The binder covers a helical surface of the Spo0E-like sporulation regulatory protein from Listeria, where hydrophobic side chains lie among charged and polar ones. The binder is a nanobody (VHH) of 122 residues, and positions are numbered sequentially along each chain, without an antibody numbering scheme. All structures and outcomes described here are computed, and none comes from an experiment.

Target sequence: MISERQKLLNSIYQQLATVRTHSERYAENVSEKMLNASNKELELILGDVISYQLDYERKMENHPPRRRGDYDYR

Starting nanobody: QVQLVESGGGLVQAGASLRLSCAASGSTSDLRILYAGWYRQAPGKQRELVAAIQSFSDKTNYADSVKGRFTISRDRAKNMVYLQMNSLKPEDTAVYYCNFYYLRSGILEESWGQGTQVTVSS

In silico complex, binder last:
């Protein structure tokens, strides 16, 4: 049986795999926060990562990238 | 997956207000909403974010076109999310969809509603 904590970690890692393709620094900072995070903190992190990726997608719909650096300004 | 049902749409005149509701139905006893968003799509246009709320921080995000006029809110106990739309304009005419990202028994899931029509006449 996979624990609740491991399910949360797996979900965050799945979301981070996409985020890392355009925001490596943000993804590394999240990974560091996860090391000692409680389950409550992991839920907060997951919500933040979801919002971060959705905000990124919205910006790309309006401002298509011309080069990689245009994505990573946060 | 839970089902999301939007309500509160309709035909109104410019300057009017509407309140949209999005309810989660089905087995919801262990549901923890992480993110909720209202999106809209007018004929011939791409779907766009209108308003979003992060469940635990209550941080909100609004499209520039609706800031100051629309307010997203939620009732955590009922697993409901609302969009208060004031000072409606004809350009707000669209089908409005709600979207949840949520944990159910520790597993992340996403659901969309079927949409509710909002029509604003001049």
């Amino acid at each position: 049986m996979i624990s609740e904590r491991q399910k949360l970690l797996n979900s965050i890692y799945q979301q981070l795999a996409t985020v890392r393709t355009h925001s490596e620094r943000y993804a590394e900072n999240v990974s560091e926060k996860m090391l000692n995070a409680s389950n409550k903190e992991l839920e907060l992190i997951l919500g933040d990562v979801i919002s971060y990726q959705l905000d990124y997608e919205r910006k790309m719909e309006n401002h298509p990238p011309r080069r990689r650096g245009d994505y990573d300004y946060r | 997956q839970v089902q999301l049902v939007e309500s509160g749409g309709g035909l109104v005149q410019a300057g009017a207000s509407l309140r949209l509701s999005c309810a989660a139905s089905g087995s919801t006893s262990d549901l923890r909403i992480l993110y909720a968003g209202w999106y809209r799509q007018a004929p011939g246009k791409q779907r766009e974010l209108v308003a979003a709320i992060q469940s635990f921080s209550d941080k909100t995000n609004y499209a520039d076109s609706v800031k100051g006029r629309f307010t997203i809110s939620r009732d955590r106990a009922k697993n409901m999310v609302y969009l208060q739309m004031n000072s409606l304009k004809p350009e707000d005419t669209a089908v409005y969809y709600c979207n949840f990202y949520y944990l159910r028994s520790g597993i992340l899931e996403e659901s969309w509603g079927q949409g509710t029509q909002v029509t604003v006449s001049s």

The covered surface runs from E4 to Q15 and from E43 to E61 of the target. Its hydrophobic residues are L8, L44, L46, I50 and L54, and the nanobody reaches the site with all three CDR loops and part of its framework. Each design applies mutations to the reference, the best nanobody so far, and is compared with it. The first reference is the starting sequence.

## Design 1: R32Q

Against the target, the R32Q form is predicted to perform far worse than the reference. In the reference, R32 of CDR1 lies against target E43 and forms a salt bridge with it. The variant cannot be placed reliably on the target. Glutamine is shorter than arginine and uncharged, so the loss of this ion pair is a likely cause.

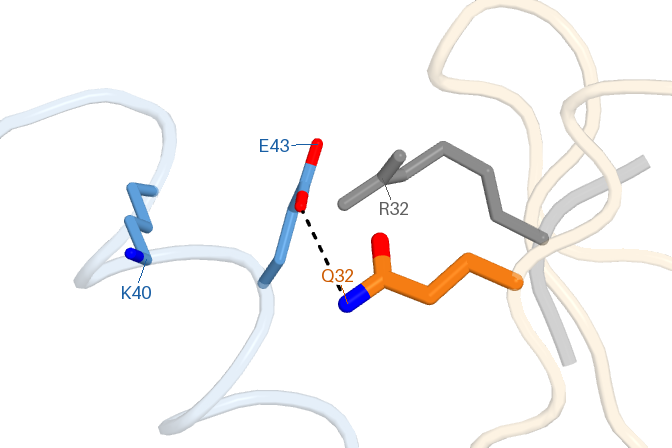
R32Q near target K40 and E43, with the old side chain in gray, the new one in orange and target residues in blue. In every panel, a dashed line is a polar contact in that particular model; the description keeps to bonds found in a majority of the models.

## Design 2: I107L

I107L seems not to matter for predicted binding. In CDR3, I107 only grazes target K7, whereas leucine rests against it, and the backbone hydrogen bond from binder G106 to target E4 disappears. These small changes may offset each other. The reference is unchanged.

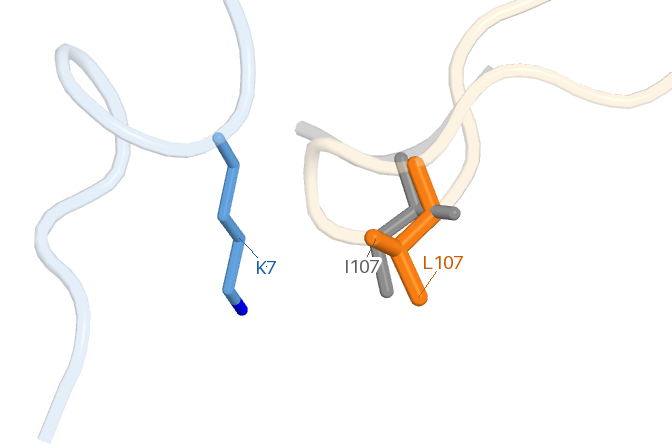
I107L beside target K7.

## Design 3: L34I+Y101Q

Predicted binding under L34I+Y101Q is preserved. In CDR1, I34 keeps the leucine's contact with target L46 and also reaches E43. In CDR3, Q101 still meets target I50 but loses the tyrosine's contact with L54. Binder G106 trades its hydrogen bond to target E4 for one to the backbone of L8, and binder N61 no longer bonds to target D55. An aromatic ring at 101 thus appears dispensable, at least alongside I34. Neither mutation is kept.

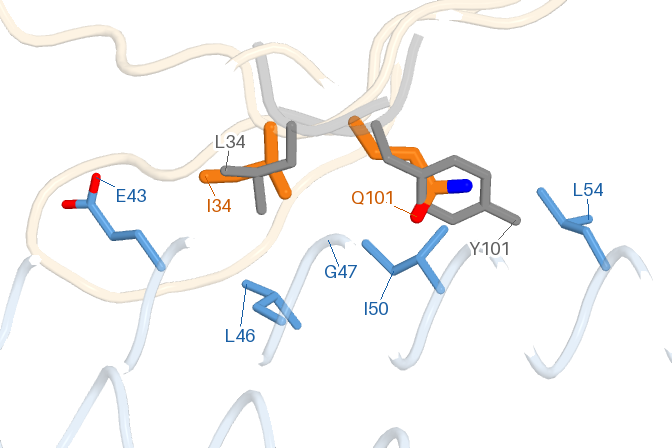
L34I+Y101Q with target E43, L46, I50 and L54.

## Design 4: S57R+G106S

The S57R+G106S variant shows better predicted binding and becomes the reference. Position 57, in CDR2, makes no stable contact as either serine or arginine. In CDR3, the backbone hydrogen bond from G106 to target E4 gives way to S106 resting against E4 and K7, while binder F56 loses touch with target E43. Serine may fill a little space and restrain the loop, and arginine may suit the acidic residues of the site, but the gain cannot be assigned to either.

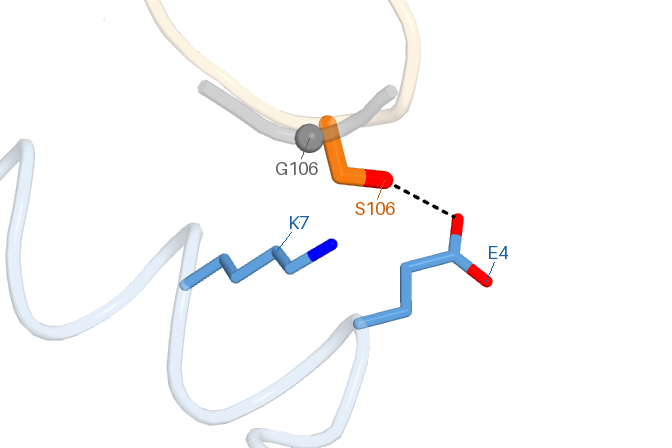
G106S beside target E4 and K7.

## Design 5: Y101W+L103S

The Y101W+L103S form is predicted to perform far worse than the reference, and no dependable model of its complex emerges. In the reference, CDR3 sets Y101 against target I50 and L54, and L103 against L8 and E43. Tryptophan may be too bulky for the first site, and serine gives up most of the nonpolar surface at the second. Either could account for the result.

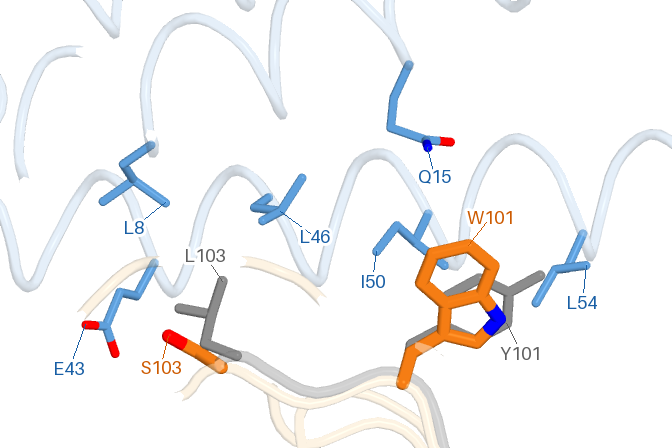
Y101W+L103S with target L8, E43, I50 and L54.

## Design 6: K59I

K59I seems to help binding in the prediction and is carried forward. Neither lysine nor isoleucine at this CDR2 position holds a contact with the target. The difference appears at binder R57, which now lies against target L44 and D48 and forms a salt bridge with D48. The effect is probably indirect: removing a nearby positive charge, or introducing a β-branched residue, may let the loop present its arginine to the target.

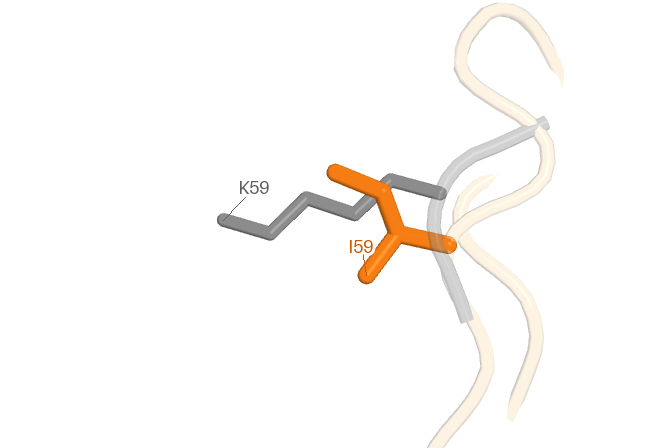
K59I, with no target residue close enough to be drawn.

## Design 7: I107V

Computed binding under I107V is preserved, and the reference stands. I107 now rests against target K7, and the smaller valine does the same, so the extra carbon of isoleucine seems to add little. A new hydrogen bond from binder S106 to target E4 brings no evident benefit.

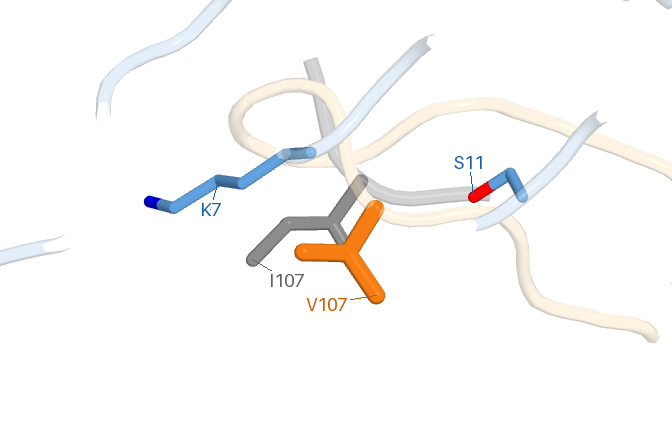
I107V near target K7 and S11.

## Design 8: F56L+S105D

The F56L+S105D variant shows better predicted binding, and both mutations enter the reference. In CDR2, F56 is by now back in contact with target E43 as well as L44, and leucine meets the same residues, perhaps fitting them more easily than a rigid ring. In CDR3, S105 at this stage only brushes target K7, whereas aspartate forms a salt bridge with it. The ion pair is the more visible change, but this comparison alone cannot separate the two mutations.

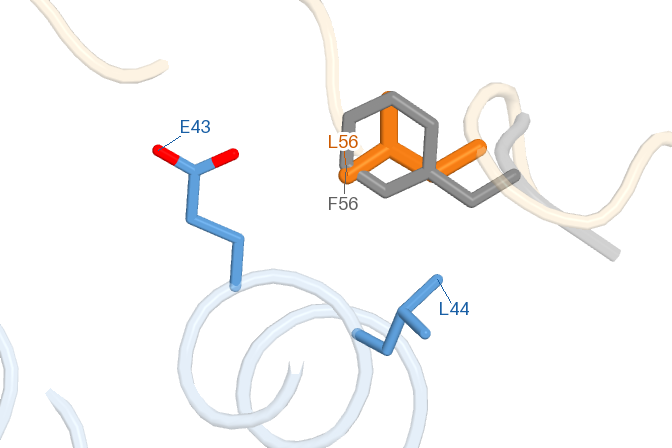
F56L against target E43 and L44.

## Design 9: Q54N+I107V

Against the target, the Q54N+I107V form is predicted to perform on a par with the reference and is not adopted. Q54 of CDR2, which bonded to target S51 at the start, now hydrogen-bonds to D48 and leans on S51. The shorter asparagine keeps the bond to D48 but loses the S51 contact. V107 stays against target K7, and binder N61 regains its hydrogen bond to target D55.

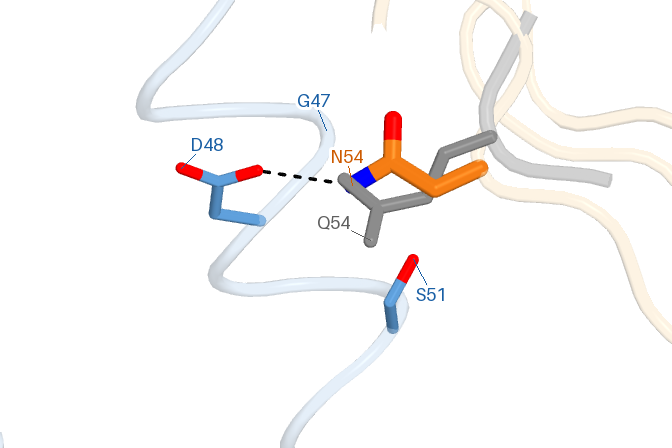
Q54N with target G47, D48 and S51.

## Design 10: Q54N

Q54N alone seems not to matter for predicted binding. The amide again bonds to target D48 while the contact with S51 is lost. This suggests that the S51 contact contributes little and that either amide length serves. The reference keeps Q54.

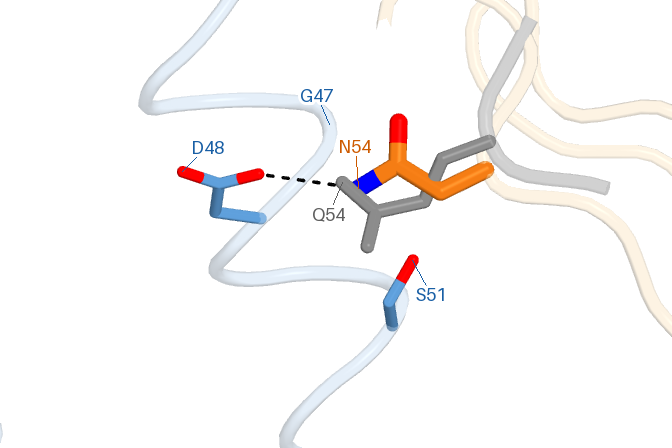
The single mutation Q54N beside target G47, D48 and S51.

## Design 11: L34T+S106D

Predicted binding under L34T+S106D is severely impaired, and the variant finds no trustworthy position on the target. In the reference, binder L34 covers target L46 and binder S106 sits against target E4 and K7. Threonine offers the leucine less hydrophobic surface. Aspartate at 106 could pair with K7, but it would also lie close to target E4 and binder D105, both negative. Poorer packing and charge repulsion are both plausible causes.

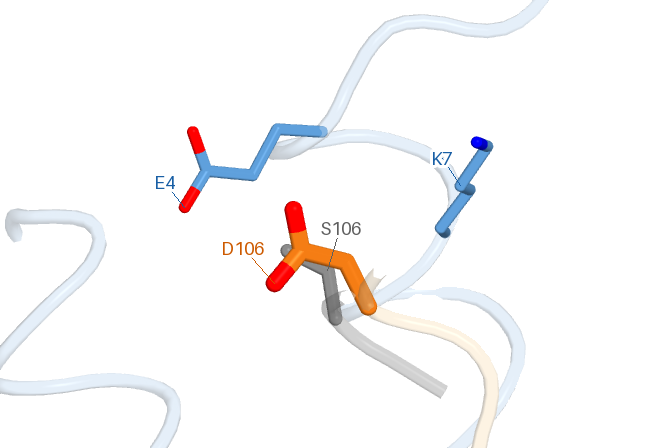
S106D near target E4 and K7.

## Design 12: Q54H+R57F

The Q54H+R57F variant shows much poorer predicted binding, with no reliable bound structure. Both mutations replace CDR2 partners of target D48: Q54 supplies a hydrogen bond, and R57 supplies a salt bridge while also lying against target L44. Phenylalanine cannot pair with a carboxylate, and histidine may not reproduce the geometry of the amide. The result suggests that D48 needs polar partners, though crowding by the rings could also contribute.

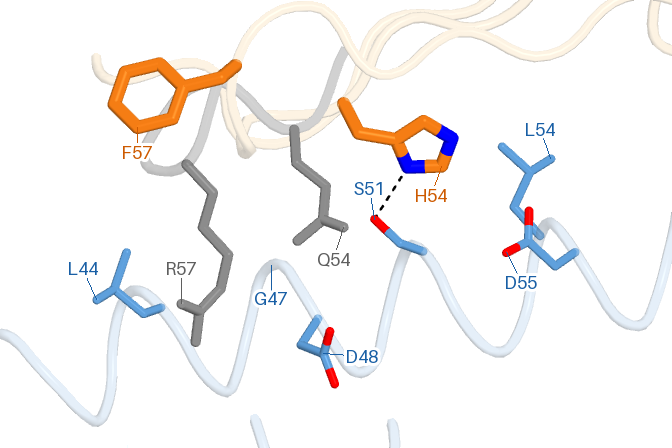
Q54H+R57F with target L44, D48 and S51.

## Design 13: R32N+L103E

The R32N+L103E form is predicted to perform far worse than the reference, and its placement is too uncertain for new contacts to be read. Asparagine cannot replace the salt bridge from binder R32 to target E43. Glutamate at 103 puts a negative charge where leucine met target L8 and the acidic E43. Since losing the arginine is enough to cause a large drop in design 1, the separate cost of L103E remains unknown.

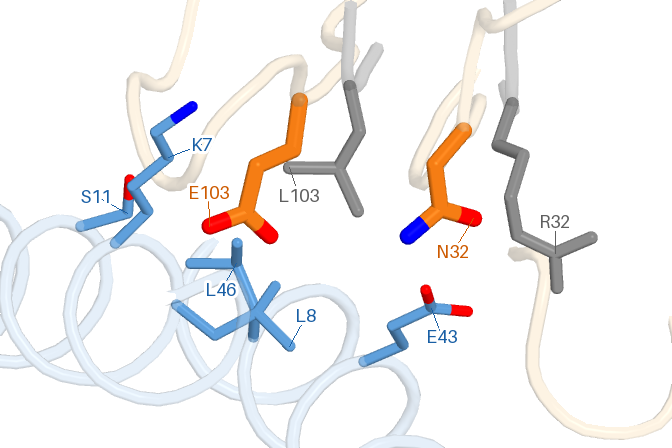
R32N+L103E laid onto the earlier design's pose, with target K7, L8, E43 and L46.

## Design 14: I107V

I107V, now on the reference containing L56 and D105, again seems not to matter for predicted binding and is not kept. Valine rests against target K7 just as isoleucine does. Together with design 2, this suggests that the lysine's hydrocarbon stem accepts a range of aliphatic neighbors.

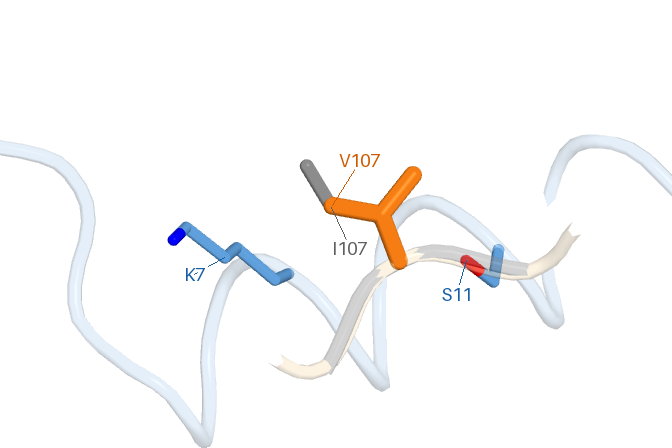
I107V with target K7 and S11.

## Design 15: Q54N+E109Q

Modelled binding under Q54N+E109Q is preserved. N54 once more holds the hydrogen bond to target D48 without touching S51, which binder Y35 now contacts. Position 109, in CDR3, has no lasting contact as glutamate or glutamine, which may be why removing its charge has so little effect. The reference is unchanged.

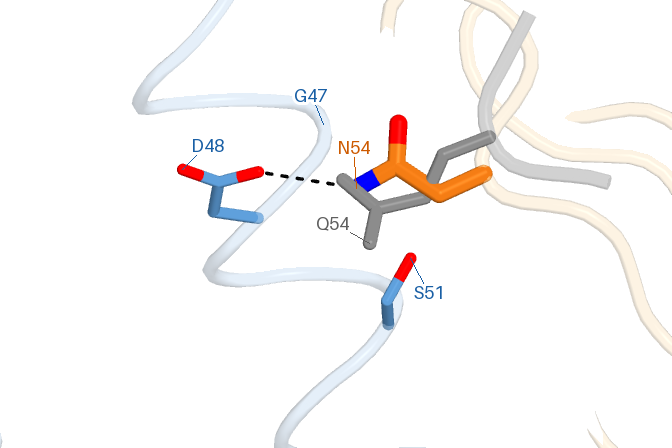
Q54N near target G47, D48 and S51.

## Design 16: L31I

The L31I variant shows unchanged predicted binding and is not adopted. Although this CDR1 position adjoins binder R32, neither leucine nor isoleucine engages the target, and the conservative exchange apparently leaves the loop undisturbed.

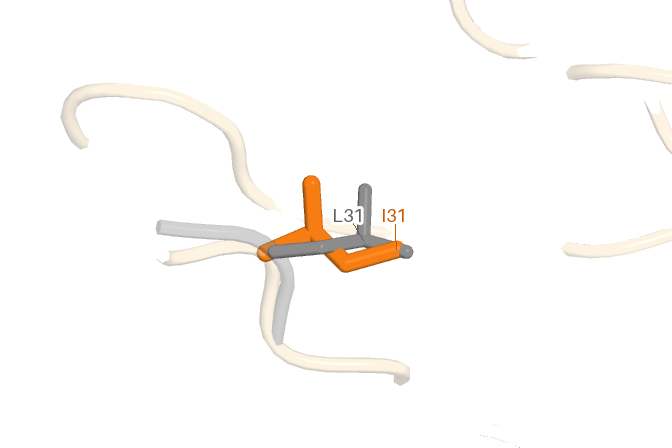
L31I, with no target residue near enough to be shown.

## Design 17: D105S

Against the target, the D105S form is predicted to perform on a par with the reference. Restoring serine removes the salt bridge to target K7 and leaves only a glancing contact. The bridge therefore seems to add little, perhaps because an exposed ion pair competes with water. As this variant retains L56, it points to F56L as the likelier source of the gain in design 8. The reference keeps D105.

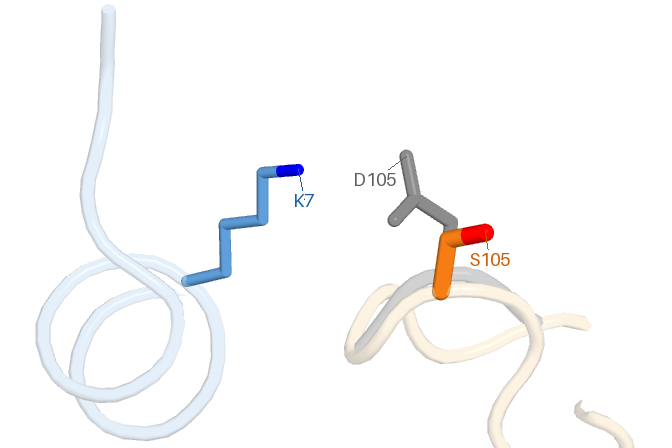
D105S beside target K7.

## Design 18: Y101F+L108Y

Y101F+L108Y seems to hurt predicted binding greatly and is not kept. F101 retains the tyrosine's contacts with target I50 and L54. Also in CDR3, Y108 meets target Q15, L46 and I50 as leucine does, but the backbone hydrogen bond to S11 is replaced by simple packing. Binder L34 and Y35 gain contacts with target I50 and S51, respectively, so the contacts alone do not explain so large a loss. The bulkier residue at 108 may displace the loop, although neither mutation is tested alone.

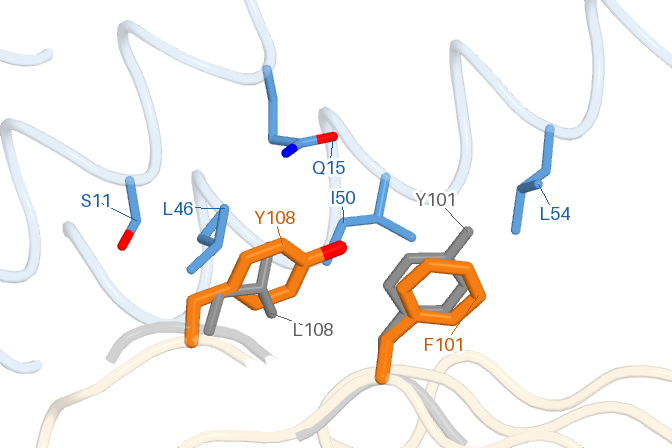
Y101F+L108Y with target S11, Q15, L46, I50 and L54.

## The resulting nanobody

The best design overall is design 8, which carries F56L+S57R+K59I+S105D+G106S. It is predicted to bind far better than the starting nanobody, and its interface is modelled with confidence.

Final sequence: QVQLVESGGGLVQAGASLRLSCAASGSTSDLRILYAGWYRQAPGKQRELVAAIQSLRDITNYADSVKGRFTISRDRAKNMVYLQMNSLKPEDTAVYYCNFYYLRDSILEESWGQGTQVTVSS

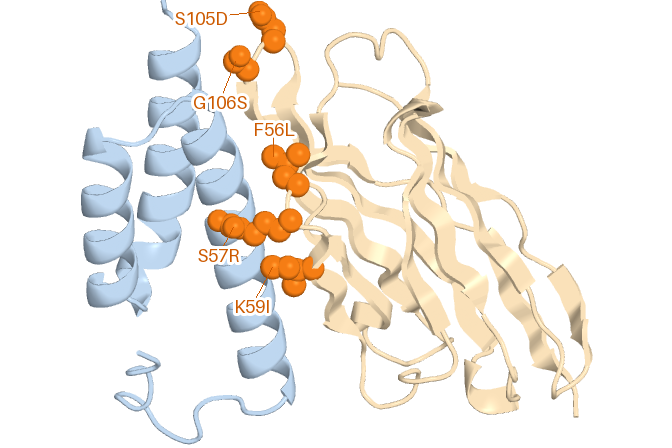
The whole final complex, with the target in pale blue, the binder in pale orange and the side chains that differ from the start as orange spheres.

## What the target wants from a binder

The predictions favor arginines facing the target's acidic residues. Binder R32, paired with target E43, has the clearest support. Target D48 is well served by R57 and by an amide at 54, either glutamine or asparagine. Isoleucine is favored over lysine at binder position 59, apparently by helping R57 into place.

Across the hydrophobic part of the site, the predictions favor moderately sized nonpolar side chains: binder L34 on target L46, L56 on L44, L103 on L8, and L108 on L46 and I50, with its backbone bonded to S11. Binder Y35 and Y101 cover target I50 and L54, and framework L49 meets target R58. There is more freedom around target K7, where binder position 105 accepts serine or aspartate and 107 accepts isoleucine, leucine or valine, with a small, neutral serine at 106 between them.

Above all, the predictions argue against losing R32. They also caution against polar residues at 34 or 103, an acid at 106, rings at 54 and 57, and larger side chains at 101 or 108, although each of these is seen only alongside another mutation.